Interviewer: The target is the oxidoreductase HTATIP2: MAAPGGGGSCFVLGASGATGQALLKELCAQRPFSRVTVIGRRQMSLPEGCGVAVEQAVVDFERLGEHADAFRGHDVGFCCLGTTRSKAGADGFVRVDRDYVAQAAELARAGGCKHFVLQSSQGANERSNFLYLRVKGEVEKLVEAVGFDRCTILRPAVLLCARQEFRPAEWITQRVLGFGARFFPTAYSVPVETVARAMVACVVQPSGEKVEVLENKAIHQLGKAVPQLGT

The starting nanobody, numbered sequentially along its chain, is: EVQLLESGGGEVQPGGSLRLSCAASGFTVSNYHLSWYRQAPGKQREWVSVITRNDFTLYAESVKGRFTISRDNAKNTLYLQMSSLRAEDTAVYYCAKGKTPGSIFLVDYWGQGTLVTVKP

This is the structural model for those sequences.
């Protein structure tokens, strides 16, 4: 569990993705931890002016057990790791979004991690006919089975990403023109920055539940709150 | 002493069925996540299926819908029911015990293996 006012250590998987980049910026700004380790397959550019020392551990996800040291000594693990079927194929999607995540969770627990925070998806269901939702549901079950002291699963709806290649897509045009989204935006979408703030909020706030599932509405609510417990 | 002893392998025609058993001793099967793995000649060992302590089951995509993992806690035994077998299922099958009660893919004990051959 993160110490109020900074202290302890966390790792971030998937920091190069949209949510992961937003999360790294939040960790730099809010400083709930004194040490942040980005675990990824490649070195990445870090946010400018980050107020926290950020270490990078480059690992081979196909041989993750050989990199157990990267997972040792962290209080909290954040997992934003993921790919898409279109980028990695069906088998690659399963390998990244389920197998790598489950293996990383096991190594994290063995390394002393007490709180694991998983980015999943609205509609995650291991019995779904849709591969994306089925894989997300399966990994939720596997991560729960690891047995962390605290396990937080966020199920965001459609991620809104202002700075990614998705930005010039019809999503932005439809929002500007006021199509559909003006009626129920929080039911069907969430900004990546809001997800990132919710991830930080859930580690700096106490919880009475061992496993907590945050649906899109709760993510919006937590992502608006300003952490006040350290003041 | 933890021991895992697989049995039930053999030769089968394509489309056929086999039931593998893994008799466990030295630990209680209901306290751990248990898995089946397989290794085809010249290939790396690959995960096939897991049953968790709380009876959630999960399968590799290549066997989903054809294989069923189960266990009998009274007999301290893990099973793999295989149906609709294909030539690519030919392999030595191993049962595996998770290293800790929370371990799924971190294995500390393997059985000796039982050979399954699906005739071309």
């Amino acid at each position: 569990m993160a110490a109020p006012g900074g202290g302890g250590s966390c790792f971030v998987l998937g920091a190069s993705g949209a949510t992961g980049q937003a999360l790294l910026k939040e960790l730099c700004a809010q400083r709930p931890f004194s040490r942040v380790t980005v675990i990824g397959r490649r070195q990445m550019s870090l946010p400018e002016g980050c107020g926290v020392a950020v270490e990078q551990a480059v690992v081979d996800f196909e041989r993750l057990g050989e990199h157990a040291d990267a997972f040792r000594g962290h209080d909290v693990g954040f997992c934003c790791l993921g790919t898409t079927r279109s980028k990695a194929g069906a088998d690659g999607f399963v390998r990244v979004d389920r197998d790598y995540v489950a293996q990383a969770a096991e190594l994290a627990r063995a390394g002393g991690c007490k709180h694991f925070v998983l980015q999943s998806s609205q509609g995650a269901n291991e019995r779904s006919n849709f591969l994306y939702l089925r894989v997300k549901g399966e990994v939720e079950k596997l991560v729960e089975a690891v047995g962390f002291d605290r396990c937080t699963i966020l199920r965001p709806a459609v991620l809104l990403c202002a700075r990614q290649e998705f930005r010039p897509a019809e999503w932005i045009t439809q929002r500007v023109l006021g199509f559909g989204a003006r009626f129920f935006p929080t039911a069907y979408s969430v900004p990546v920055e809001t997800v990132a703030r919710a991830m930080v909020a859930c580690v700096v706030q106490p919880s009475g539940e061992k496993v907590e599932v945050l649906e899109n509405k709760a993510i919006h609510q937590l992502g608006k709150a300003v952490p006040q417990l350290g003041t | 002493e933890v021991q895992l002893l697989e049995s039930g392998g053999g030769e089968v025609q394509p489309g056929g069925s086999l039931r593998l058993s893994c008799a466990a001793s030295g630990f209680t099967v209901s306290n751990y996540h248990l898995s089946w793995y397989r290794q085809a000649p010249g290939k790396q060992r690959e995960w096939v299926s897991v049953i968790t302590r709380n009876d959630f089951t999960l399968y590799a995509e290549s066997v989903k819908g054809r294989f069923t993992i189960s266990r009998d806690n009274a007999k301290n035994t893990l099973y793999l029911q295989m149906s609709s077998l294909r030539a690519e299922d030919t392999a030595v099958y191993y049962c595996a015990k998770g290293k800790t009660p929370g371990s799924i893919f971190l294995v500390d004990y393997w059985g000796q293996g039982t050979l399954v051959t699906v005739k071309p």

Designer: Every structure here, and every gain, loss or lack of change, is computed rather than measured.

Interviewer: The first step is G102->R + F105->L, both in the binder's CDR3. What happens?

Designer: The pair is predicted to destabilize the complex severely. In the parent, G102 only grazes the target's A145 and V146, while F105 rests against the target's A102, Q103 and E106 and hydrogen-bonds to E106 through its backbone. The variant cannot be placed reliably, and neither swap can be blamed alone.

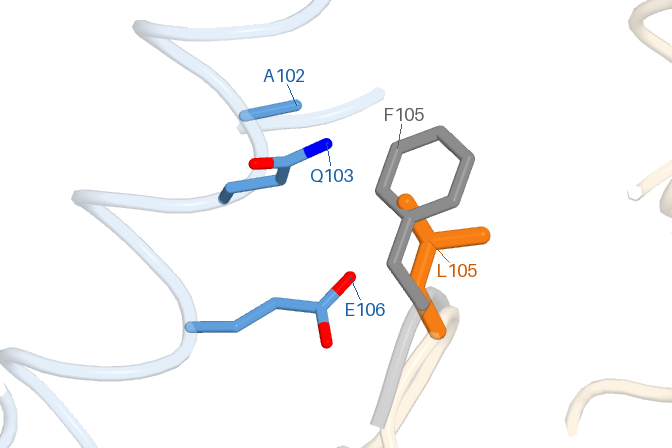
The binder's F105->L beside target A102, Q103 and E106, with the old side chain gray, the new one orange and target residues blue. In every panel, a dashed line is a polar contact in that particular model; only those that persist from model to model count as bonds in the text.

Interviewer: What about G102->F alone?

Designer: That is expected to enhance affinity, and it becomes the parent. Where glycine has no side chain, the ring lies against the target's R109 and V146, probably covering the valine and the arginine's hydrocarbon stem. Elsewhere, binder F56 gains contact with target L142, while binder F105 stops packing against target E106.

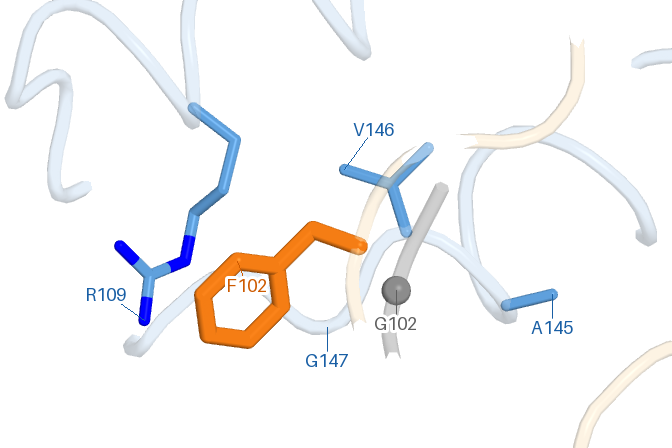
The binder's G102->F with target R109, A145, V146 and G147.

Interviewer: And F102->R in that new parent?

Designer: It scores far below the parent. The ring's contacts with target R109 and V146 give way to an uncertain placement. A positive charge beside R109 may be repelled, which could also contribute in the first step.

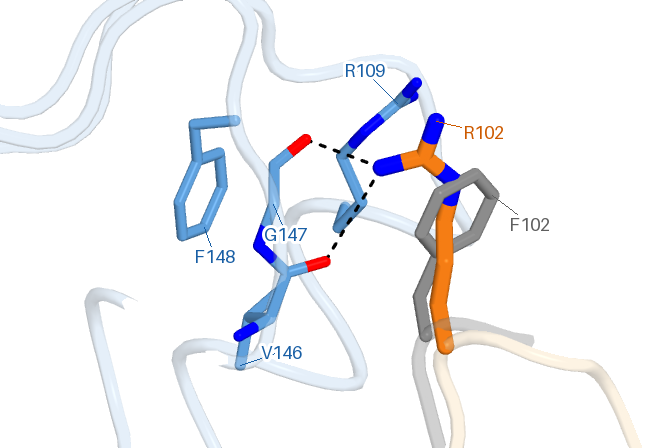
The binder's F102->R near target R109, V146, G147 and F148.

Interviewer: How does F56->W, in CDR2, fare?

Designer: It is computed to be strongly unfavorable. F56 sits against the target's K141 and L142. Tryptophan keeps both and adds packing and a hydrogen bond with target E126, but the binder's H33 and T52 lose their packing against target A145. The larger ring may nudge the neighboring loops away, costing more than the new bond returns.

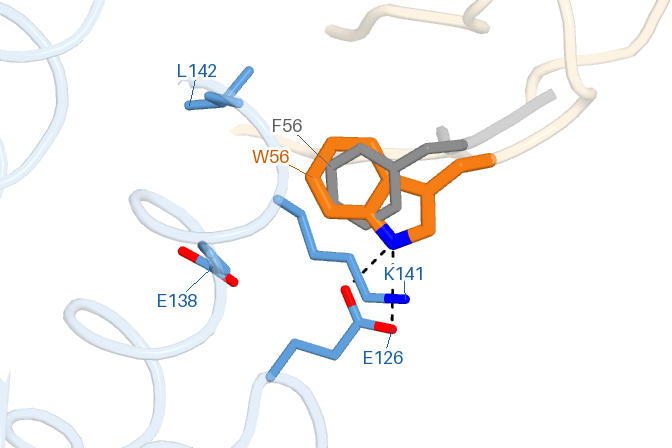
The binder's F56->W among target E126, E138, K141 and L142.

Interviewer: And F56->Q at the same position?

Designer: Glutamine is expected to reduce affinity sharply, so F56 stays. No dependable arrangement emerges for this variant. A flexible polar side chain is presumably a poor substitute for a ring lying on target L142 and the stem of K141.

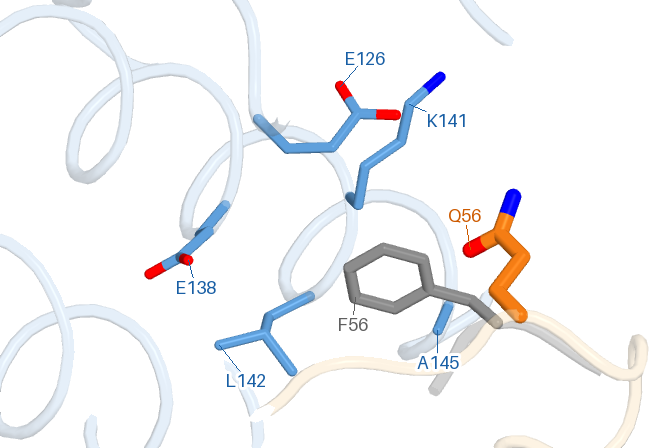
The binder's F56->Q with target E126, E138, K141, L142 and A145.

Interviewer: Back in CDR3, what does F102->Q do?

Designer: The swap is predicted to be very damaging. Glutamine still meets target V146 but loses R109, and binder F56 loses target L142. Touching the valine apparently does not replace what the broad ring provides.

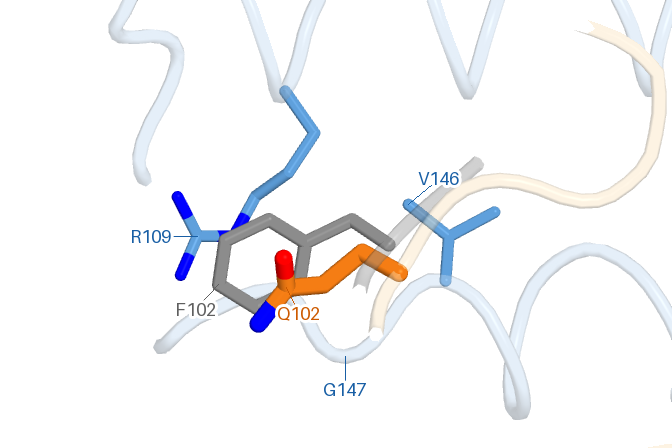
The binder's F102->Q beside target R109, V146 and G147.

Interviewer: What about F102->Y?

Designer: Tyrosine scores below the parent, though by less than glutamine. It preserves the packing against target R109 and V146 and adds a hydrogen bond to R109, so the contacts don't explain the drop. Possibly the bond fails to repay the cost of taking the hydroxyl out of water.

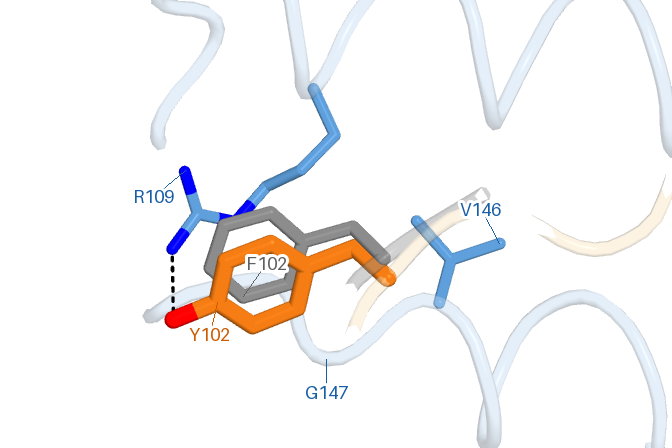
The binder's F102->Y beside target R109, V146 and G147.

Interviewer: How do the CDR3 swaps F102->M + L106->I turn out?

Designer: Together they are computed to be unfavorable. Methionine keeps target V146 but not R109. At binder position 106, isoleucine retains leucine's packing and backbone hydrogen bond with target E106, but loses target L107. The binder's H33 and T52 also stop packing against target A145, and its F56 leaves target L142. The fit looks looser overall, and either swap could be responsible.

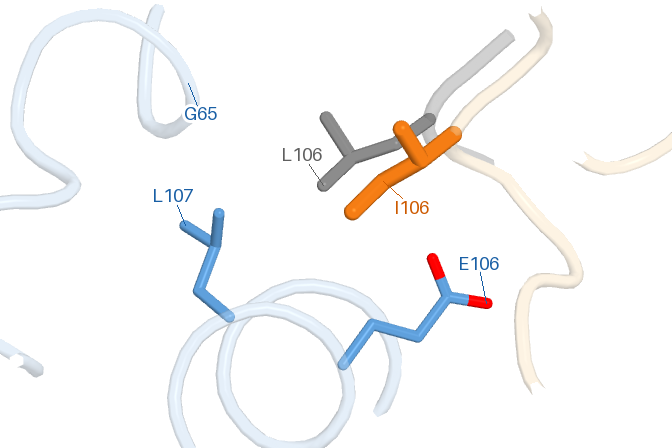
The binder's L106->I with target G65, E106 and L107.

Interviewer: What comes of H33->L + L58->R, in CDR1 and CDR2?

Designer: They are predicted to destabilize the complex greatly, and the variant has no trustworthy placement. In the parent, H33 hydrogen-bonds to the backbone of target A145, and L58 nestles against target R98, E138 and L142. Leucine's side chain cannot make that bond, and arginine brings bulk and positive charge near R98. Both are plausible causes, but this step does not separate them.

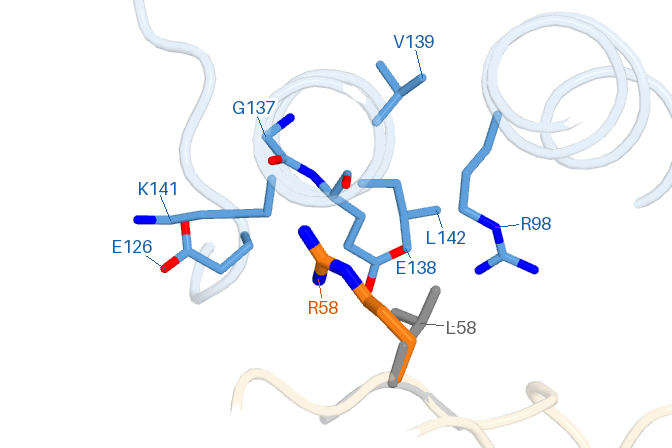
The binder's L58->R, laid onto the parent's pose, near target R98, E138, K141 and L142.

Interviewer: And F102->I + I104->L, both in CDR3?

Designer: A large reduction in affinity is expected. L104 keeps the old backbone hydrogen bond to target E106 and the contact with target L142, whereas I102 merely brushes target R109, A145 and V146. That points toward the missing ring, although the swap at 104 is not tested alone.

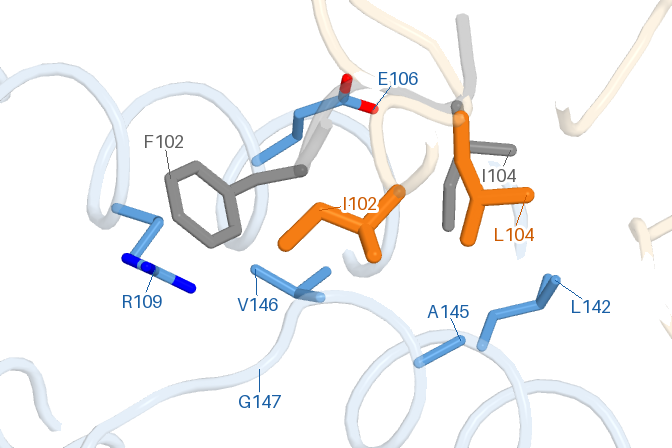
The binder's F102->I + I104->L with target E106, R109, L142, A145 and V146.

Interviewer: What about F102->Y + L106->K?

Designer: This combination is predicted to be tolerated, about level with the parent, and is not carried forward. Y102 covers target R109 and V146 as phenylalanine does. K106 hardly reaches target E106, giving up leucine's backbone bond to it and the packing against E106 and L107. Since tyrosine alone scores below the parent, lysine seems to compensate, but the contacts don't show how.

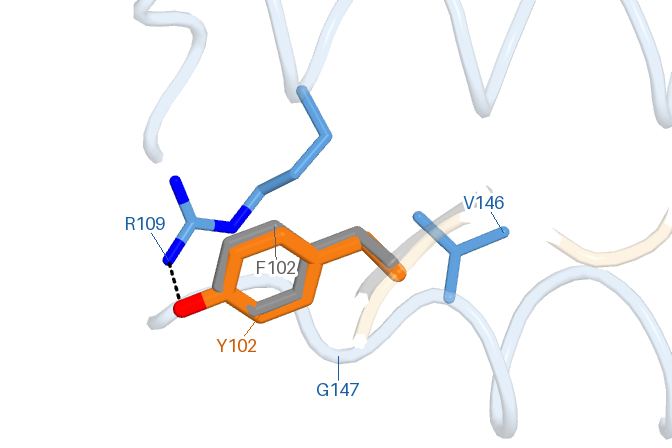
The binder's F102->Y with target R109, V146 and G147.

Interviewer: How does L58->M do in CDR2?

Designer: Methionine is expected to reduce affinity. It touches the same target residues as leucine, R98, E138 and L142, so no lost contact accounts for the result. Its more flexible chain may cost more to hold in place.

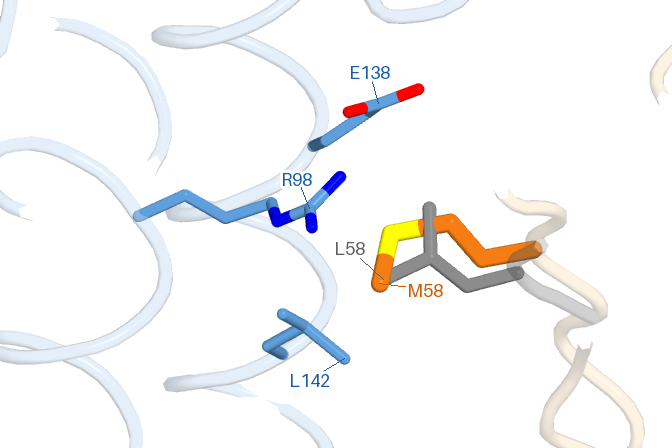
The binder's L58->M among target R98, E138 and L142.

Interviewer: And F102->V?

Designer: Valine is computed to be highly unfavorable, with no credible bound arrangement. It is nonpolar, but short and branched close to the backbone, so it probably cannot span target R109 and V146 as the ring does. Hydrophobicity alone seems insufficient here.

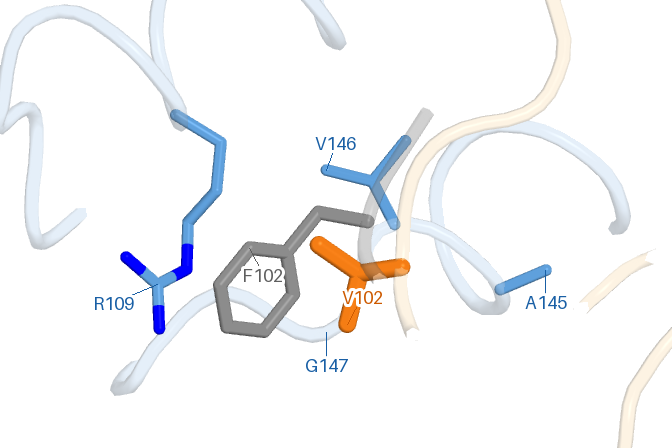
The binder's F102->V near target R109, A145, V146 and G147.

Interviewer: What happens with H33->P + I104->R, in CDR1 and CDR3?

Designer: The pair is predicted to stabilize the complex, and both swaps join F102 in the parent. R104 keeps isoleucine's backbone hydrogen bond to target E106 and its packing against target L142, and adds a salt bridge to E106. Arginine can suit such a site because it has a nonpolar stem and a charged tip. P33 gives up histidine's bond and packing with target A145 and makes no lasting contact.

The rest of CDR3 shifts too. Binder F105 gains target G65, E106 and L107 while leaving A102, and binder L106 loses its backbone bond and packing with target E106. The salt bridge is an attractive explanation, but proline may also reshape CDR1, so the credit belongs to the pair.

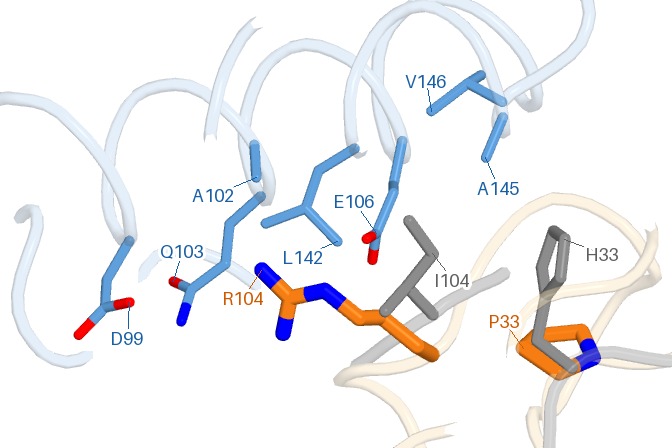
The binder's H33->P + I104->R with target A102, Q103, E106, L142 and A145.

Interviewer: What does T52->K, in CDR2, do to that parent?

Designer: It is predicted to be severely damaging, so threonine stays. T52 fits against target A145, while the lysine variant cannot be positioned with confidence. There may be too little room for a long, charged side chain against that small nonpolar residue.

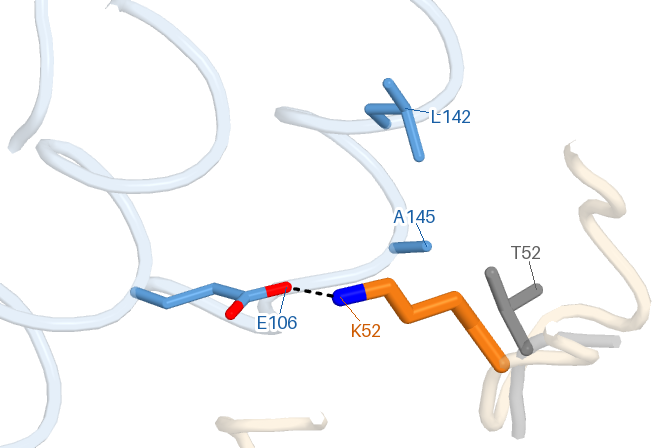
The binder's T52->K with target E106, L142 and A145.

Interviewer: Which design is best overall?

Designer: The one carrying H33->P + G102->F + I104->R. It scores far above the start, and its interface is predicted with moderate confidence. Its sequence is: EVQLLESGGGEVQPGGSLRLSCAASGFTVSNYPLSWYRQAPGKQREWVSVITRNDFTLYAESVKGRFTISRDNAKNTLYLQMSSLRAEDTAVYYCAKGKTPFSRFLVDYWGQGTLVTVKP

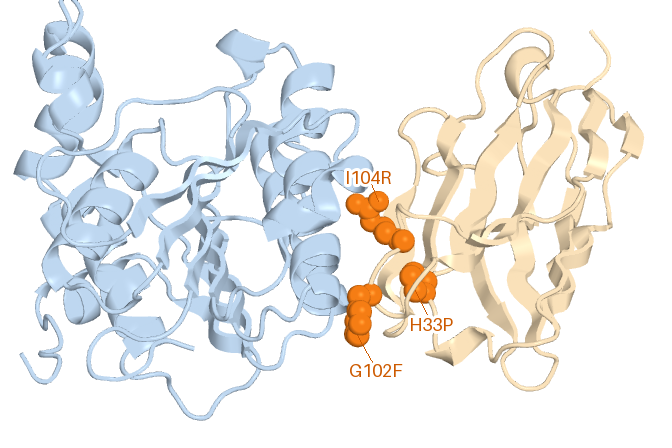
The whole final complex, with the target pale blue, the binder pale orange and side chains that differ from the start as orange spheres.

Interviewer: So what does this target want from a binder?

Designer: The predictions favor close packing along its helices, supported by matched charges. In CDR3, they favor phenylalanine at 102 against target R109, and arginine at 104, seen only together with proline at 33, reaching target E106 and L142. Binder F105 spreads over target G65, Q103, E106 and L107, and the backbones of binder 104 and 105 both hydrogen-bond to E106.

In CDR2, they favor keeping the compact T52, which joins N54 against target A145, along with F56 on target K141 and L142, and L58 on target R98, E138 and L142. The binder's framework residues E61 and K64 form modelled salt bridges with target R134 and E138 respectively, though no swap tests them.

On the binder, the predictions argue against arginine, glutamine or valine at 102, tryptophan or glutamine at 56, methionine at 58 and lysine at 52. They also caution against choosing a swap just for an extra hydrogen bond, since at both 56 and 102 plain phenylalanine scores above the single swap that adds one.